Designing a minibinder against an archaeal exosome protein

The target is an exosome protein from Archaea.

Target sequence: MMSSRVTPARMTLRAIVHATEDIEKVKKAIENVLGEKIELKTVRTKGYFGNEITILSGEVSKKKAIINLLTKIFSEKTNYEFLLSTLDDRIDEKLRLYIRLDKQEAYRGEMIVTEGDDVISLVISFNVYPKKKEILMKWLKELKKPHS

Starting binder sequence: GKENYSPGEISELAFEFLELKSERKKGSEEKLEKLKEELKKAFEKHKDKLKPFDIELVRAVFNS

Predicted structure:
Amino acid sequence: MMSSRVTPARMTLRAIVHATEDIEKVKKAIENVLGEKIELKTVRTKGYFGNEITILSGEVSKKKAIINLLTKIFSEKTNYEFLLSTLDDRIDEKLRLYIRLDKQEAYRGEMIVTEGDDVISLVISFNVYPKKKEILMKWLKELKKPHS
Amino acid sequence: GKENYSPGEISELAFEFLELKSERKKGSEEKLEKLKEELKKAFEKHKDKLKPFDIELVRAVFNS
């Protein structure tokens, strides 16, 4: 229907690089997720046990790039089923969508939605008309359904 | 104010704090304090919903 509209506005991605990890491999994992290189901000800090961690952060504002990424994620059958079963919990009151991808699988070129501890965290904001969570949820469910 | 936070919202607060702290901008102390206070309240209320990823970030803030 033409009466509603959903457009991605911005995506932030973040990953933690632990002291035992090769930061270039984590950057490669991010590159694999995006299909391109982007500028990444790095923050070095200390984790829970005082060990050093590095936080990588990037932003994507190109609507087409965000749509392509979302479509790729939602087109994998296992991802689709997991995301749909948890979708209400992944969208906040500001209509931001939260997705986490397995960091190690991303390095291998696989886009696996997970709630594990070693992830690339994605936060996507949307312009939604009318501004209702159900409109965003319907739009997401209609993104490139997996073919069986 | 805001009463409920998702795990993702809590992680984003933690990221915001850590990024701002790393910049070492003069005059950011008040904002850092407000973020840390907001994060403490959110963590106390919702800690049973957090995943390991979230907990690691929150604890990095509290240890900083």

All structures and changes in binding described here are computed predictions, and none has been confirmed by measurement.

Design 1. What do the binder mutations P52→K and R59→D do together? Both lie in helix 3, where P52 rests against target D117 and R59 packs with and hydrogen-bonds to target Y48. Result: predicted binding is better, and this design becomes the parent sequence. K52 adds a backbone hydrogen bond to D117, while D59 stays against Y48 without its hydrogen bond. Replacing proline frees a backbone NH, which may help, but neither mutation can be credited alone.

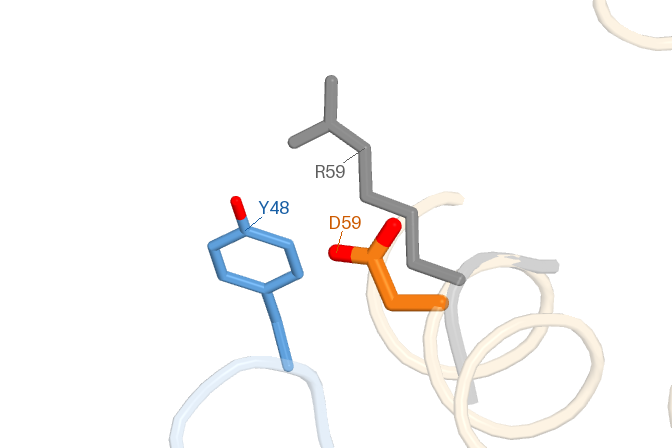
R59→D beside target Y48, with the old side chain in gray, the new one in orange and the target in blue. In every panel, a dashed line is a polar contact in that particular model; a bond that most other predictions lack is treated as absent in the text.

Design 2. In helix 1, binder E9 packs against target D92, close to the like charges of D92 and E93. How does E9→M fare? Result: it is predicted to bind worse, so the parent stays. M9 only grazes target D92, R96 and Y98, although binder S11 gains a hydrogen bond to target R100. A hydrophobic side chain may be a poor match for such charged surroundings.

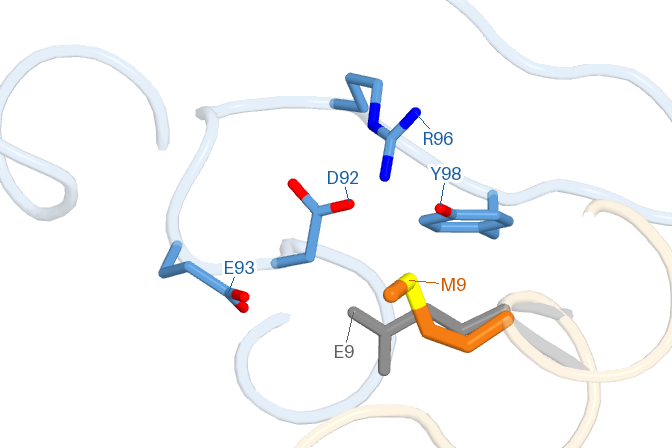
E9→M with target D92, E93, R96 and Y98.

Design 3. Binder S11 in helix 1 just reaches target R100, and F53 in helix 3 packs against target I16, R100, V119 and S121. What follows from S11→A with F53→R? Result: predicted binding is about the same, and the parent is kept. A11 remains marginal. R53 trades the ring's contacts for packing and hydrogen bonds with target H18 and D117, while binder E16 and E19 gain salt bridges to target R96 and K41. These polar contacts may offset the lost packing.

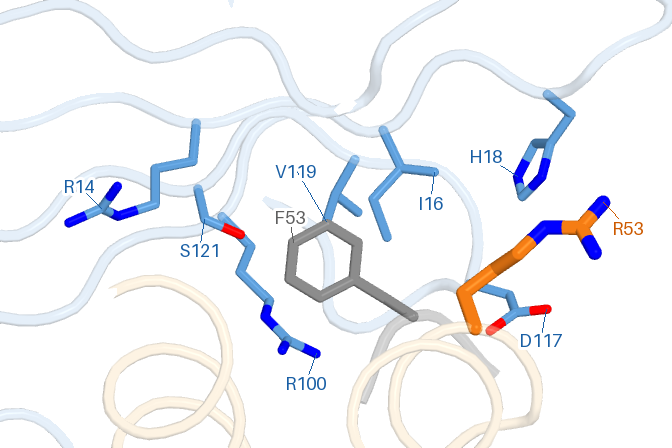
F53→R with target I16, H18, R100, D117, V119 and S121.

Design 4. Binder E23 in helix 1 forms a salt bridge with target K41. What happens when E23→R reverses its charge? Result: the prediction hardly moves, and the parent stands. R23 finds no lasting partner, and binder E19 loses its bonds to target R14 and S57, while binder F15 gains packing against S57. The K41 salt bridge appears dispensable.

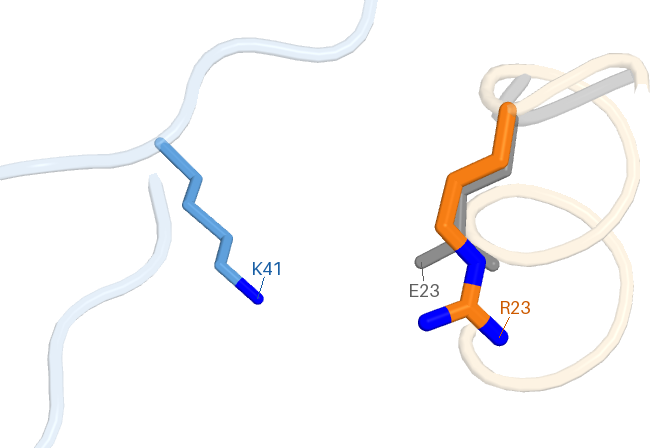
E23→R with target K41.

Design 5. Binder K52 lies against target D117 and hydrogen-bonds to it through the backbone. What is the effect of K52→L? Result: binding is predicted to be unchanged, so lysine stays. L52 keeps both the packing and the hydrogen bond, suggesting that the backbone matters more here than a positive charge.

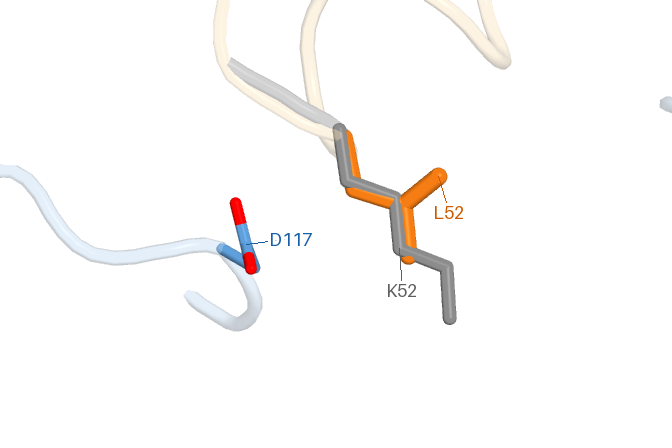
K52→L with target D117.

Design 6. What does E9→L do in the binder, where the glutamate sits against target D92 and near E93? Result: this design is predicted to bind far worse and is dropped. L9 loses the D92 contact and only brushes target R96 and Y98. As with methionine, a nonpolar group seems ill suited to this site, though the contacts do not explain the larger loss.

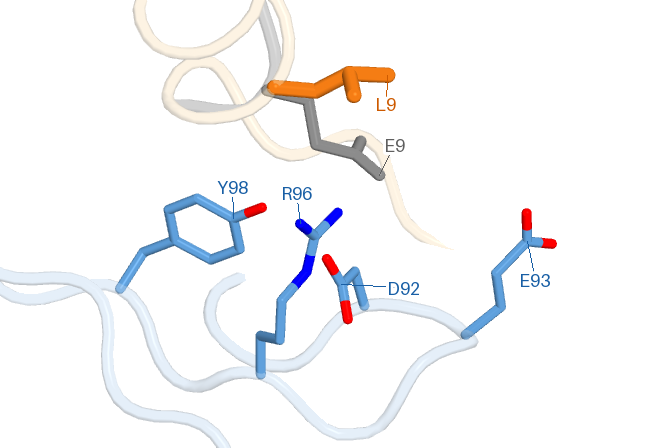
E9→L with target D92, E93, R96 and Y98.

Design 7. Binder F53 covers target I16, R100, V119 and S121, while N63 in helix 3 lightly touches target G47 and Y48. How do F53→L and N63→S fare together? Result: predicted binding is far worse, and the parent remains. L53 only skims target R100 and D117, binder K52 loses its hold on D117, and S63 stays peripheral. Position 53 is the likelier cause, since leucine offers neither the ring's broad packing nor arginine's substitute hydrogen bonds.

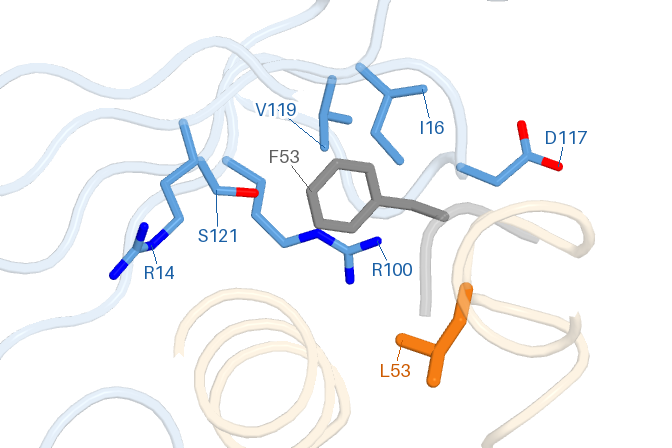
F53→L with target I16, R100, D117, V119 and S121.

Design 8. In helix 1, binder E19 makes a salt bridge with target R14 and a hydrogen bond to target S57. What does E19→S change? Result: the design is predicted to bind about as well as the parent, which is retained. S19 makes only faint contact with target V43. Binder F15 now packs against target S57 and binder F53 against R14, which may make up for the missing bonds.

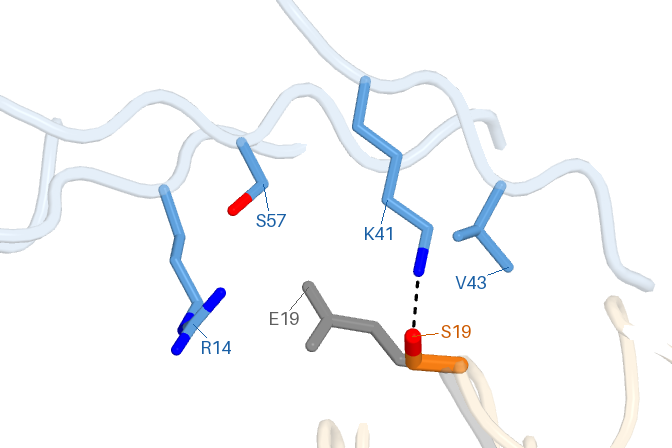
E19→S with target R14, K41, V43 and S57.

Design 9. Binder K2, in the N-terminal loop, forms a salt bridge with target E93. What comes of K2→L? Result: predicted binding is worse, so lysine stays. L2 has no stable contact with the target, and binder E9 is no longer close to E93. The lysine probably tethers the loop to this acidic patch.

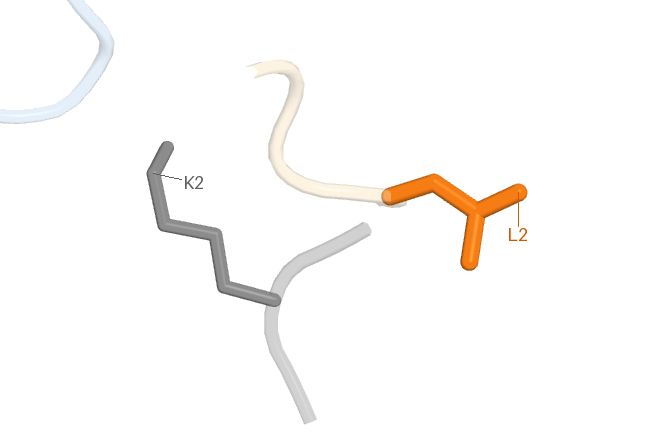
K2→L, with the old binder laid onto the new pose and no target residue near enough to draw.

Design 10. Binder F15 in helix 1 packs against target R14 and I55, and E56 in helix 3 hydrogen-bonds to target H18. What about F15→Y with E56→A? Result: there is no clear change in predicted binding, and neither mutation is kept. Y15 preserves the ring's packing, extends it to target V43 and S57, and hydrogen-bonds to S57. A56 loses the H18 bond, and binder E19 switches from target R14 and S57 to K41. Gains and losses may cancel.

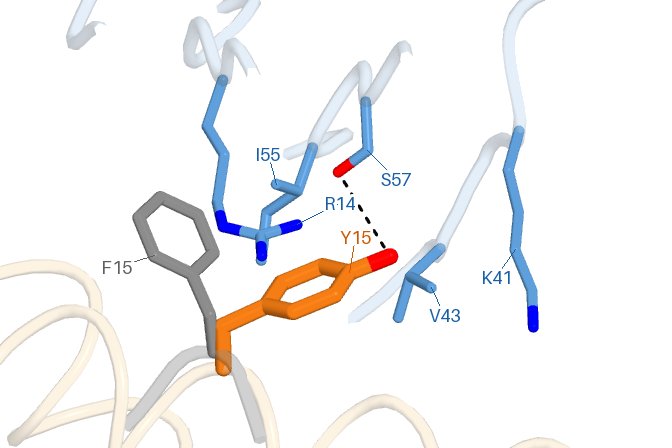
F15→Y with target R14, V43, I55 and S57.

Design 11. Binder L18 in helix 1 rests on target I55, and binder L57 in helix 3 on target I16 and I55. What happens with L18→D and L57→T? Result: the pair is predicted to bind worse and is set aside. D18 makes no lasting contact, and T57 scarcely reaches I16. Shorter, polar side chains probably leave these isoleucines poorly covered, though the share of each mutation is unknown.

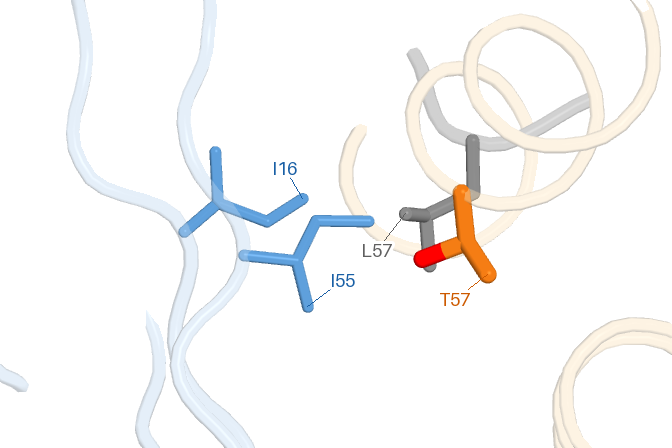
L57→T with target I16 and I55.

Design 12. Binder E9 lies against target D92. Binder E12, a helical turn away, packs against target R14 and V123 and forms a salt bridge with R14. How do E9→H and E12→L fare? Result: predicted binding is worse, leaving the parent in place. H9 only grazes target R96 and Y98, and L12 packs against Y98 with no bond to R14. Binder P7 and S11 gain hydrogen bonds to target R100. Losing E9 could account for the decline, but L12 may contribute.

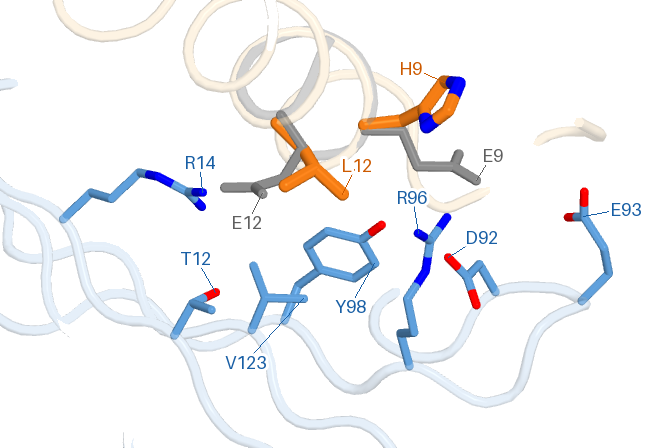
E9→H and E12→L with target R14, D92, E93, R96, Y98 and V123.

Design 13. Binder E56 hydrogen-bonds to target H18. What is the effect of E56→L? Result: predicted binding stays level, and the parent is unchanged. L56 packs against target I16 instead, while binder D59 gains contacts with target G47 and Y48 and binder A60 with target T45. The H18 bond seems replaceable, consistent with the design containing A56.

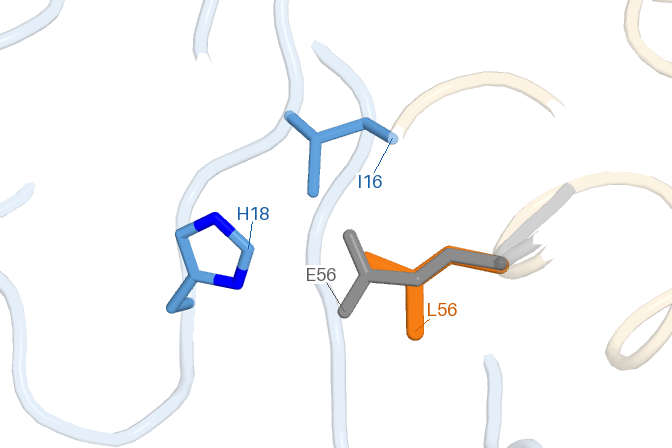
E56→L with target I16 and H18.

Design 14. Binder E9 touches target D92, and binder L57 spans target I16 and I55. What do E9→F and L57→I do together? Result: the design is predicted to bind worse and is not kept. F9 makes only slight contact with target Y98, I57 holds I55 but loses I16, and binder K2 loses its salt bridge to target E93. The outcome matches the other replacements of E9, so the effect of I57 remains uncertain.

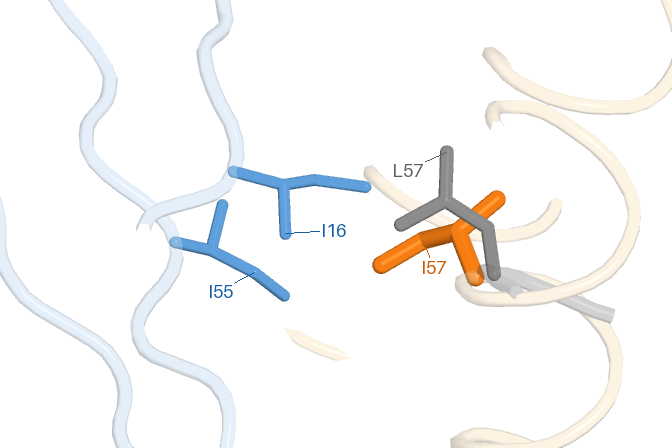
L57→I with target I16 and I55.

Design 15. Binder N63 lightly touches target G47 and Y48. What does N63→S do alone? Result: it makes little difference to predicted binding, and the parent stays. S63 sits just as loosely beside target K46, G47 and Y48. This points to F53→L as the main source of the loss in design 7.

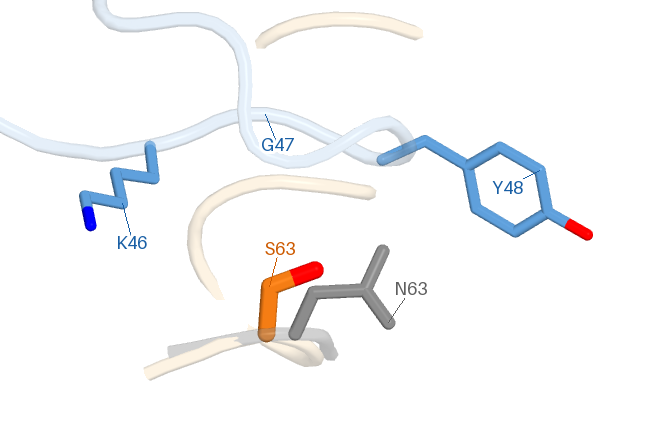
N63→S with target K46, G47 and Y48.

Design 16. Binder S6, in the N-terminal loop, has no regular target contact, while binder L18 packs against target I55. What follows from S6→Y with L18→Y? Result: predicted binding is far worse, and both are discarded. Y6 packs against target D89, R90, Y98 and E115 and hydrogen-bonds to E115, and Y18 contacts target T45 and I55. However, binder K2 loses its salt bridge to target E93, and K52 its backbone bond to target D117. The bulky rings may disturb the overall fit, but neither can be singled out.

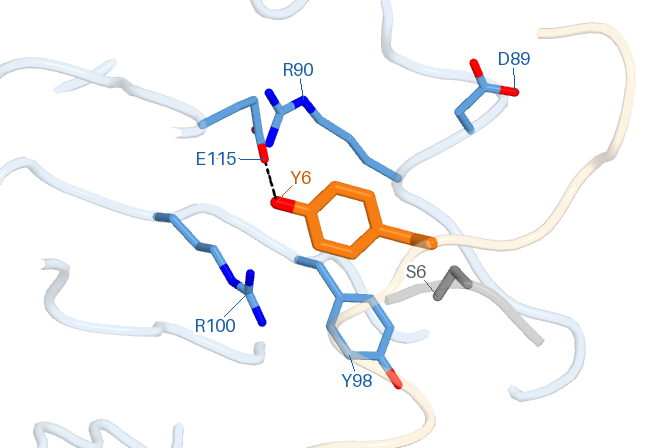
S6→Y with target D89, R90, Y98, R100 and E115.

Design 17. Binder E12 packs against target R14 and V123, with a salt bridge to R14. How does E12→N fare? Result: it is predicted to bind better and becomes the parent sequence. N12 hydrogen-bonds to R14 and packs against target Y98, while binder S11 and the P7 backbone gain hydrogen bonds to target R100. The shorter amide may let helix 1 settle while still holding R14. The Y98 and R100 contacts also appear in design 12, so they do not suffice on their own.

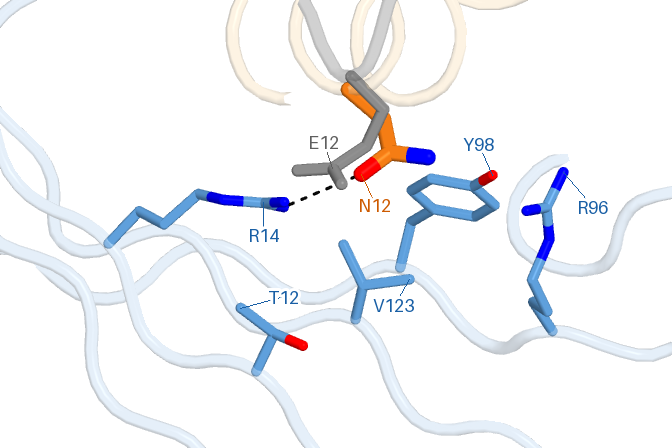
E12→N with target R14, R96, Y98 and V123.

Design 18. Binder E23 pairs with target K41. What happens when E23→Q removes its charge? Result: predicted binding is much the same, and the parent is retained. Q23 has no persistent target contact. As with arginine here, losing the salt bridge seems to cost little.

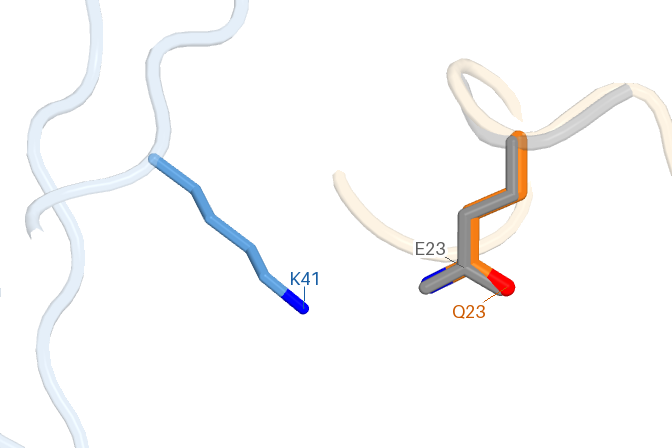
E23→Q with target K41.

The best design overall is design 17, which carries P52→K, R59→D and E12→N. It is predicted to bind far better than the starting binder, with a confidently modelled interface.

Final binder sequence: GKENYSPGEISNLAFEFLELKSERKKGSEEKLEKLKEELKKAFEKHKDKLKKFDIELVDAVFNS

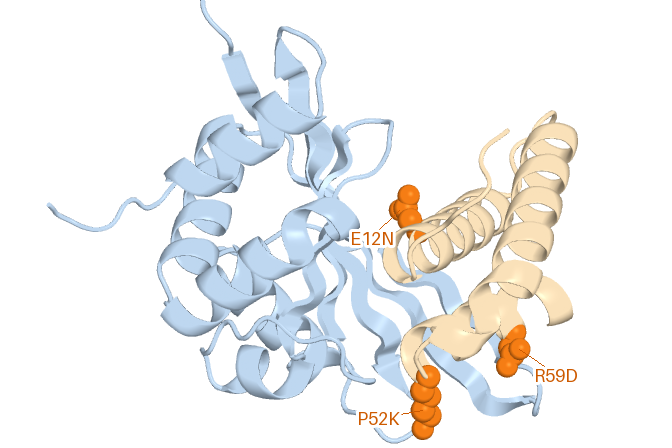
The final complex, with the target in pale blue, the binder in pale orange and the side chains that differ from the start as orange spheres.

The predictions favor a binder whose helices 1 and 3 cover the target's strands around I16 and I55. That means an aromatic ring at binder position 15, leucines at 18 and 57, and phenylalanine at 53, although the evidence for each comes from paired mutations. Arginine appears tolerable at 53, whereas leucine does not.

Around this core, the predictions favor binder K2 for target E93, a neutral amide at binder position 12 for target R14 and Y98, and binder E9 despite its acidic neighbors. At binder position 52, lysine and leucine both support the backbone bond to target D117. Binder positions 19, 23, 56 and 63 accept the changes tried with little predicted effect.

The changes to avoid, on these predictions, are hydrophobic replacements at binder positions 2 and 9, short polar residues at 18 and 57 together, and tyrosines at 6 and 18 together.